Mutating a nanobody against a Brevibacillus recombinase

The starting design is a 113-residue nanobody with no settled place on its target: the prediction cannot say with confidence how the two fit together. The target is a recombinase family protein from Brevibacillus, possibly a single domain of it. All structures and binding changes here are computed predictions, not laboratory measurements.

Target sequence: MKMIGVYSRTATKDEEAIKLQKEKCLMLIEKGRKVIFFTDNGVSGLENDRDGIAAMFEVARHNALERVIAVEPSRFSRDTNELSRIESDLRKYGVIIQYADTSTSDTVLLH

Starting nanobody: DVQLVESGGGLVQPGGSLRLSCAASESIVSKYSMAWYRQGPGEQRELVAVIFDDDKLYYADSVKGRFTISRDNAKNMVYLLMSNLRPEDTAVYYCNRLGRNPWGQGTQVTVSS

Predicted structure:
Amino acid sequence: MKMIGVYSRTATKDEEAIKLQKEKCLMLIEKGRKVIFFTDNGVSGLENDRDGIAAMFEVARHNALERVIAVEPSRFSRDTNELSRIESDLRKYGVIIQYADTSTSDTVLLH
Amino acid sequence: DVQLVESGGGLVQPGGSLRLSCAASESIVSKYSMAWYRQGPGEQRELVAVIFDDDKLYYADSVKGRFTISRDNAKNMVYLLMSNLRPEDTAVYYCNRLGRNPWGQGTQVTVSS
Repeated sequence: MKMIGVYSRTATKDEEAIKLQKEKCLMLIEKGRKVIFFTDNGVSGLENDRDGIAAMFEVARHNALERVIAVEPSRFSRDTNELSRIESDLRKYGVIIQYADTSTSDTVLLH
Repeated sequence: DVQLVESGGGLVQPGGSLRLSCAASESIVSKYSMAWYRQGPGEQRELVAVIFDDDKLYYADSVKGRFTISRDNAKNMVYLLMSNLRPEDTAVYYCNRLGRNPWGQGTQVTVSS
């Protein structure tokens, strides 16, 4: 059974900010679904080697993720090129991308 | 350079148990998410279990409920407790930092009657 991923990131260590991101993302998840959290607490959005991102892709590559939710795109990366690569790679693994601040799946990225 | 040394494998009957150990030469176990992978004959390496840097856990469906990943940060060790083993669990088992180089030699687990 595929899980729903929640990705959270802050540039400086901030447990409360991570908690709030998770809570926003959890509001989009149906009751009874299995959730897995990927977290980069205190990691710059310009950092290329992030443990939470790596874990997300390992789980996605093994066909275990239905979708991944973040509050907004810059959580994945503040580098536009890296953000596009992350989103493209997730879609290639069949993972739906959803952003809590826009309240829509996969549609924000096409304008 | 980081070295990863897996141990604890062996020959076991179906339904049996083993505990695998992974020693890291540097203090990486407390800092990073660590994983166990396995590779059967002629197969690609597959992800088995993850212990995330915040201690949350992931298990592949094929091992869920039978395998337990854990770590000892003070000893820089990662463990995989395997119970109710099946012939399908036969593989070389590796610990690793989420698919990154370097890889250890692995430890062979063989489940056969």

Residues are numbered sequentially along each chain, not by an antibody scheme. Mutations are always in the nanobody, whose binding loops are CDR1, CDR2 and CDR3. Each variant is made from, and compared with, the best design so far, called the incumbent.

The first variant is L98->R, which trades a hydrophobic CDR3 side chain with no established partner for a long, positive one. Predicted binding is reduced. Neither design can be placed reliably, so no contact explains the difference.

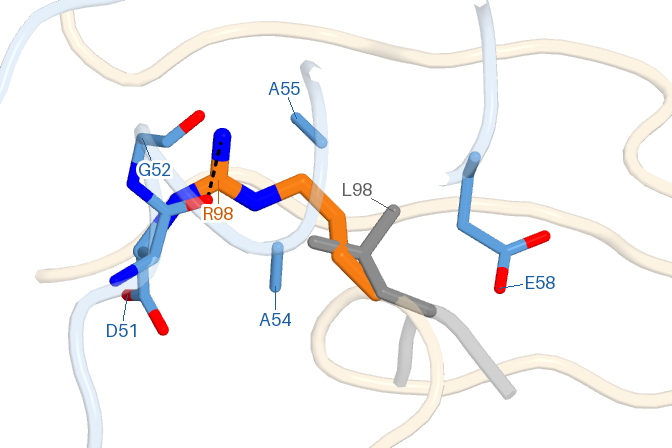
L98->R near target D51, A55 and E58, with the old side chain gray, the new one orange and target residues blue. Throughout, dashed lines are the polar contacts of just the one model drawn; the text goes by what most predictions agree on, which may be fewer bonds.

Y32->H/K56->M/L98->K alters all three loops, shrinking a ring in CDR1 and moving a positive charge from CDR2 to CDR3. This variant is predicted to bind more weakly than the start, and its position on the target remains uncertain.

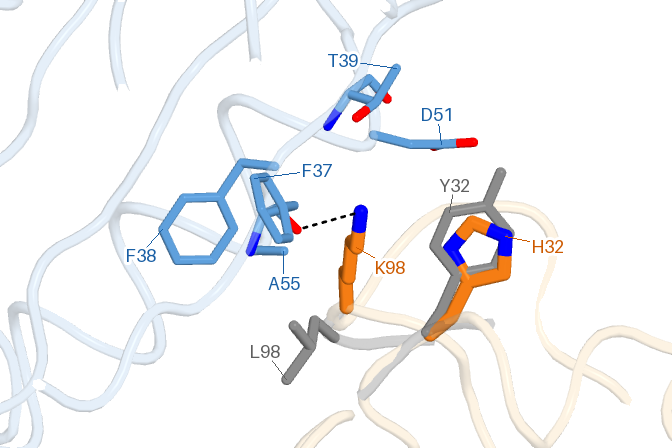
L98->K and Y32->H near target F37, F38 and D51, with the old binder laid onto the new pose.

S33->R/K56->Y/R100->F adds a positive charge to CDR1 and replaces positive residues in CDR2 and CDR3 with aromatic ones. Predicted binding is weaker. Aromatic rings can bury a lot of surface, but no dependable interface emerges with these.

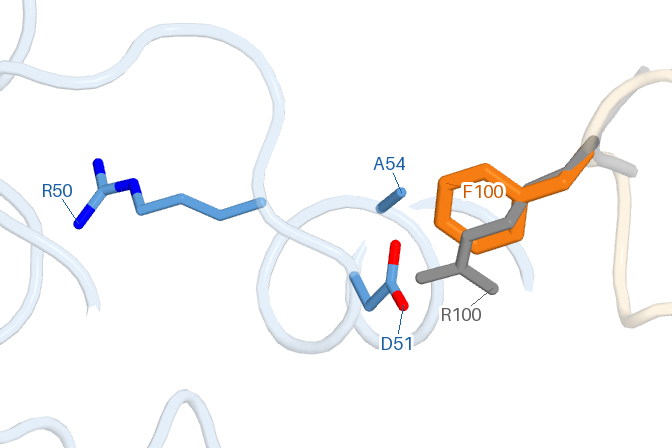
R100->F near target R50, D51 and A54, with the old binder laid onto the new pose.

F52->Y/D54->N/L98->P gives CDR2 an extra hydroxyl and one less negative charge, and puts a proline in CDR3. The combination reduces predicted binding. Proline may restrict the loop's shape, but without a trustworthy pose that is a guess, and any of the mutations could be responsible.

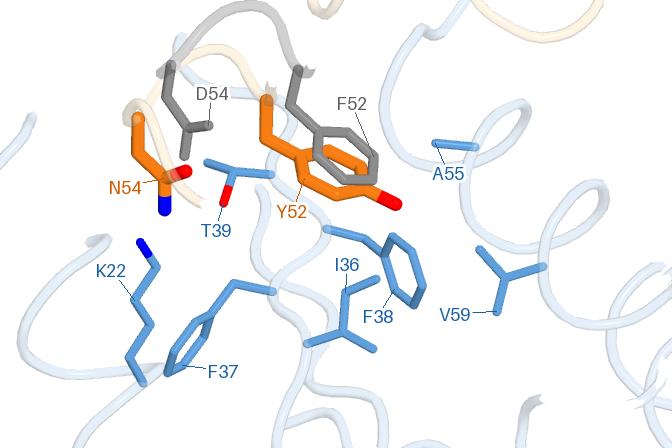
F52->Y and D54->N near target I36, F37, F38 and V59.

S33->K replaces a small polar CDR1 residue with a flexible, positive one. The nanobody is predicted to bind more weakly and still has no clear docking site.

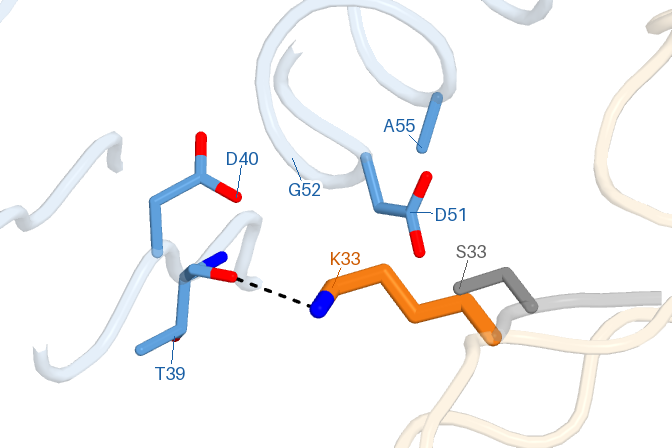
S33->K near target T39, D40 and D51.

F52->Y/D53->E/L98->R combines two earlier substitutions with a longer acidic side chain in CDR2. Predicted binding is reduced, and the placement is too uncertain to show why.

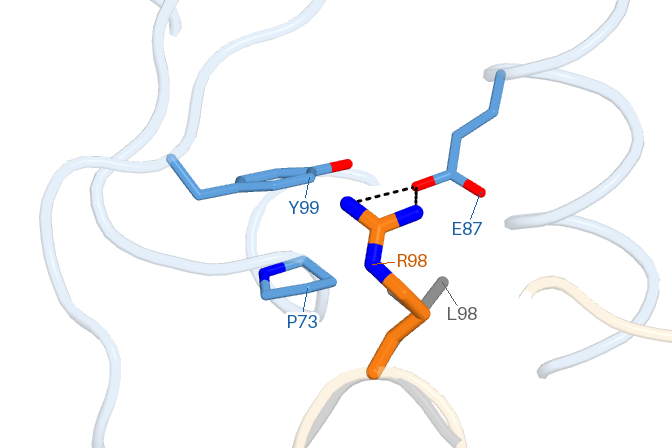
L98->R near target P73, E87 and Y99, with the old binder laid onto the new pose.

S33->E puts a negative charge where lysine was tried. Predicted binding is weaker, leaving the start as the incumbent. Since either charge is unfavorable, position 33 may prefer a small or neutral residue, though there are no reliable contacts to confirm it.

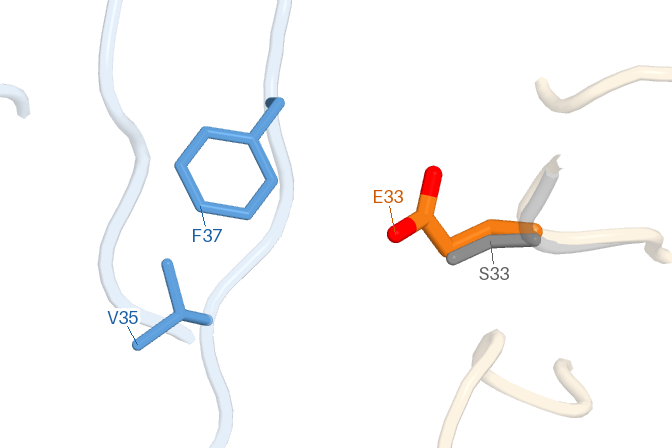
S33->E near target V35 and F37, with the old binder laid onto the new pose.

D54->N/K56->E/N101->G neutralizes one CDR2 charge, reverses another and removes a CDR3 side chain, all at positions with no established partners. Predicted binding is greatly improved, and this variant becomes the incumbent.

The nanobody now has a defined pose. CDR2 lies along a target strand, where its N54 hydrogen-bonds to the backbone of target V35 and its E56 rests against target K34 and I36. CDR3 meets the target helix carrying D51, A55 and E58, although the new G101 makes no lasting contact. Asparagine can donate a hydrogen bond where aspartate normally cannot, and glutamate should suit a neighboring lysine better than another lysine does. Glycine might help CDR3 bend. No mutation can claim the gain alone, and D54->N has already appeared in a losing combination.

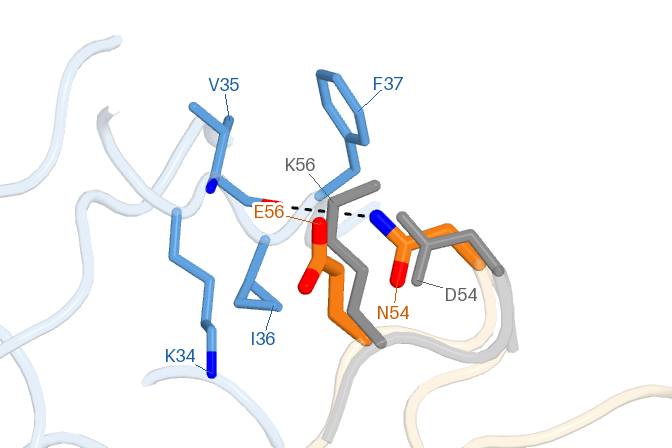
K56->E and D54->N near target K34, V35, I36 and F37, with the old binder laid onto the new pose.

F52->L/N54->D/L98->I edits both of these loops. In the incumbent, F52 sits on a hydrophobic patch of target M3, I36 and V59, N54 bonds to the target backbone, and L98 lies against target A55 and E58. The variant is predicted to bind much more weakly.

The pose shifts. The new L52 only grazes target F37, F38 and A55, and D54 only brushes target K22 and T39, while I98 keeps leucine's partners. Elsewhere, the nanobody's E56 leaves target I36, L57 loses its backbone hydrogen bond to target K34, and R100 loses its salt bridge to target D51. Removing the ring and the amide together plausibly unseats CDR2.

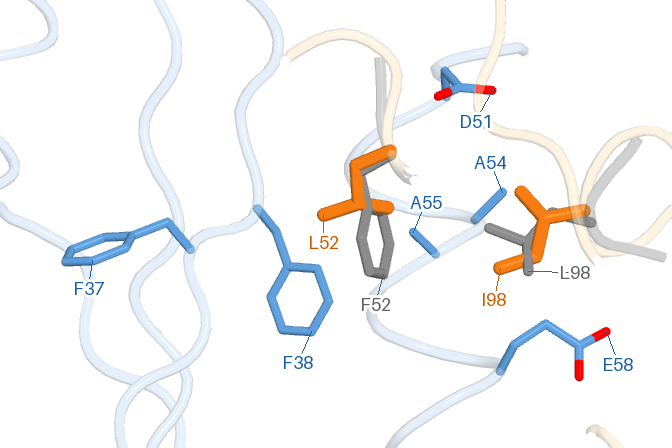
F52->L and L98->I near target F37, F38, A55 and E58, with the old binder laid onto the new pose.

R97->Y/G99->E/R100->K is confined to CDR3. There, R97 forms a salt bridge with target D51, and G99 lightly touches target E58. R100 forms salt bridges with target D49 and D51 and lies against target A54. Predicted binding is sharply reduced, and the pose becomes uncertain. Charge is a likely cause, since the loop gives up an arginine and gains an acid opposite an acidic surface. Lysine keeps the charge at 100 but lacks arginine's broad hydrogen-bonding group.

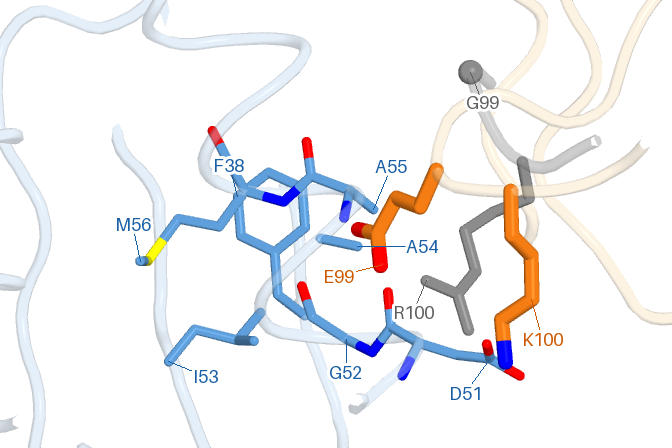
R100->K and G99->E near target D51, A54 and A55, with the variant laid onto the earlier design's pose.

F52->W/R97->S/R100->Y enlarges the ring on the target's hydrophobic patch and replaces the arginines that pair with target D51. Predicted binding is far weaker, with no reliable placement. Neither serine nor tyrosine can supply those salt bridges, which could account for the result whether or not tryptophan fits.

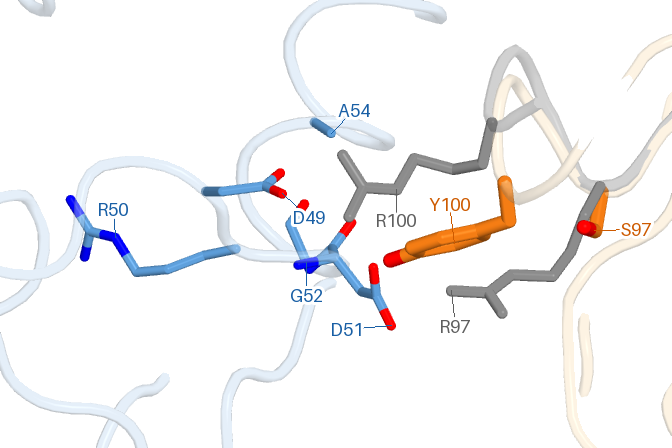
R100->Y and R97->S near target D49, D51 and A54, with the variant laid onto the earlier design's pose.

K31->I swaps a CDR1 lysine that has no consistent target contact for a branched hydrophobic residue. Predicted binding is improved, and the mutation is carried forward. I31 makes no steady contact either, but its neighbor Y32 now hydrogen-bonds to and presses against target D51, and the nanobody's N54 settles onto target F37. The benefit seems indirect, perhaps through a change in how CDR1 sits.

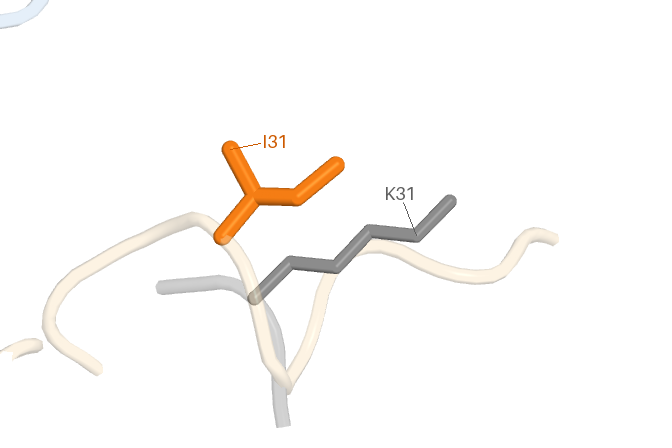
K31->I, with no target residue close enough to be drawn.

S33->D/N54->D/E56->S changes a CDR1 serine with no steady contact, the asparagine on target V35 and F37, and the glutamate on target K34 and I36. This variant is predicted to bind far more weakly and cannot be placed with confidence. Both variants that restore D54 have now fared badly, consistent with a need for the amide, although each carries other mutations. Here, serine also offers less surface at 56, and position 33 again receives a charge.

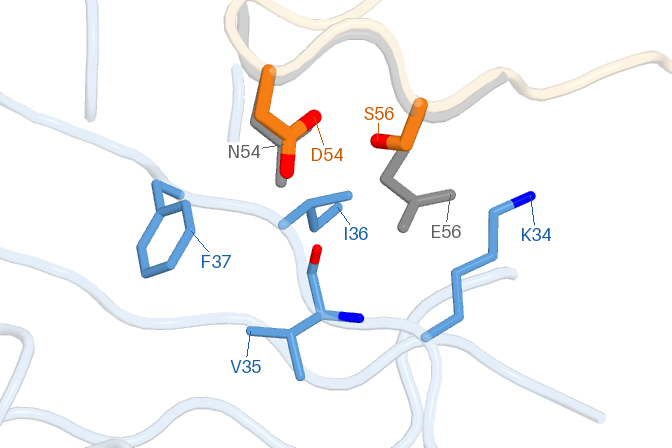
N54->D and E56->S near target K34, V35, I36 and F37, with the variant laid onto the earlier design's pose.

N54->I/G99->L/R100->N replaces the same asparagine, the glycine that skims target A54 and E58, and the arginine paired with target D49 and D51. Predicted binding is greatly reduced, and the defined pose is lost. Each change offers a possible reason: isoleucine's side chain cannot hydrogen-bond, leucine may crowd the target helix, and asparagine has no charge for a salt bridge.

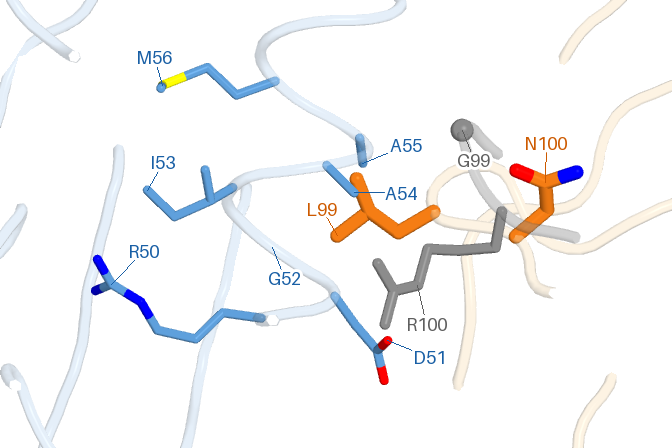
R100->N and G99->L near target D51, A54 and A55, with the variant laid onto the earlier design's pose.

F52->S/L98->I/R100->S puts serines in place of the ring on target M3, I36 and V59 and the arginine at target D49 and D51. It also changes the branching of the residue on target A55 and E58. The result is much weaker predicted binding and no dependable pose. Serine is probably too small to stand in for either the hydrophobic packing or the charged contact.

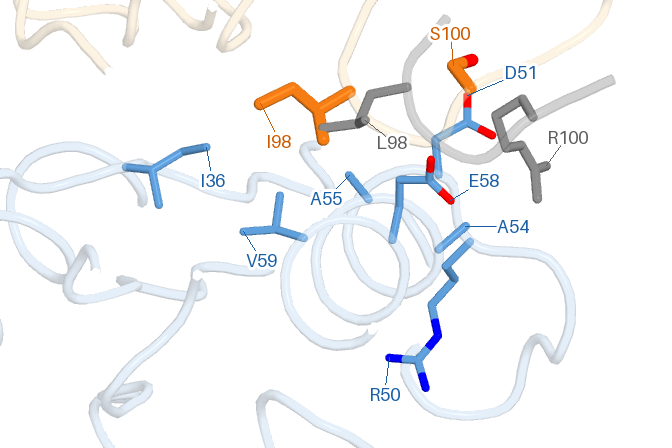
L98->I and R100->S near target D51, A54, A55 and E58.

Y32->Q/D53->E/L57->I spans CDR1 and CDR2. In the incumbent, Y32 hydrogen-bonds to and rests on target D51, D53 just reaches target F37, and L57 makes a backbone hydrogen bond to target K34. The variant is predicted to bind more tightly and becomes the incumbent.

Q32 preserves tyrosine's contacts, and I57 preserves the backbone bond, which needs no particular side chain. E53 now lies along target F37, F38 and T39, hydrogen-bonding to both the backbone and side chain of that threonine. Glutamate's extra reach is the likeliest explanation, but it is not tested alone. D53->E also appeared in an early losing variant, so any benefit may depend on the surrounding residues.

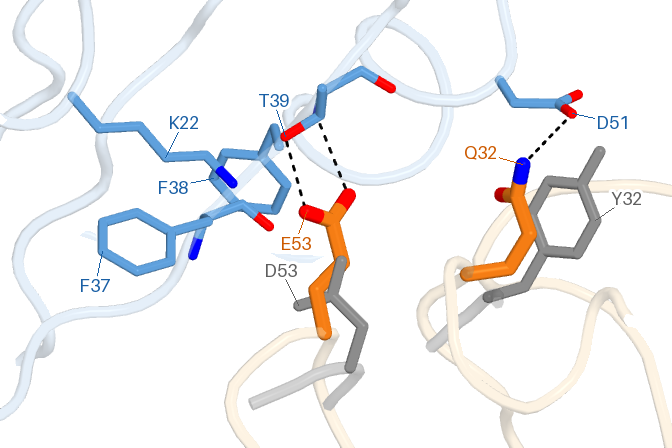
D53->E and Y32->Q near target F37, F38, T39 and D51.

Y58->V substitutes a short, branched side chain for the CDR2 tyrosine resting on target M3 and A64. Predicted binding is much weaker. V58 still touches target M3 but no longer reaches target A64, and the nanobody's framework residue Y37 loses its packing against target E58. The large ring seems to span a gap that valine cannot, and may help seat the neighboring framework.

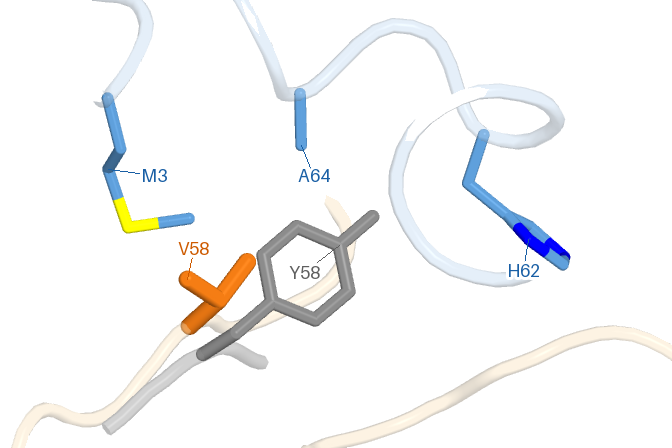
Y58->V near target M3, H62 and A64.

The best design overall is therefore K31->I/Y32->Q/D53->E/D54->N/K56->E/L57->I/N101->G. It has a confidently modelled interface and is predicted to bind far more tightly than the start.

Final sequence: DVQLVESGGGLVQPGGSLRLSCAASESIVSIQSMAWYRQGPGEQRELVAVIFENDEIYYADSVKGRFTISRDNAKNMVYLLMSNLRPEDTAVYYCNRLGRGPWGQGTQVTVSS

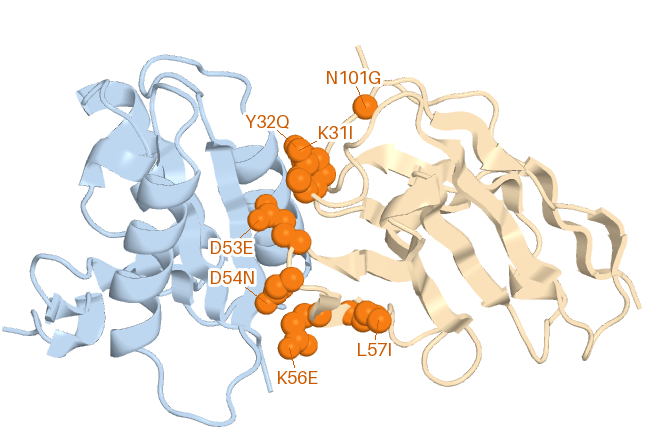
The whole final complex, with the target pale blue, the nanobody pale orange and side chains that differ from the start as orange spheres.

Against this target, the predictions favor a CDR2 that follows the strand region from target K34 to T39. That means an amide at nanobody position 54 for the backbone of target V35, glutamate at 53 to reach target T39, glutamate at 56 beside target K34 and I36, and a backbone hydrogen bond from 57, where leucine or isoleucine serves. Aromatic residues cover the adjoining hydrophobic surface, with F52 on target M3, I36 and V59, and Y58 on target M3 and A64.

At the target's acidic D49 and D51, the predictions favor the nanobody's R97 and R100, supported by a hydrogen-bonding residue such as glutamine or tyrosine at 32. Along the helix, nanobody L98 covers target A55 and E58, while framework Y37 hydrogen-bonds to target E58 and framework L47 rests on target H62. Outside the direct contacts, isoleucine is preferred to lysine at nanobody position 31.

The clearest things to avoid in the nanobody are shrinking Y58 to valine and, at least in the starting design, placing a charge at 33 or arginine at 98. Replacing F52, N54 or the CDR3 arginines also goes with much weaker predicted binding once the interface has formed, though those mutations always come in combinations and their separate costs are unknown.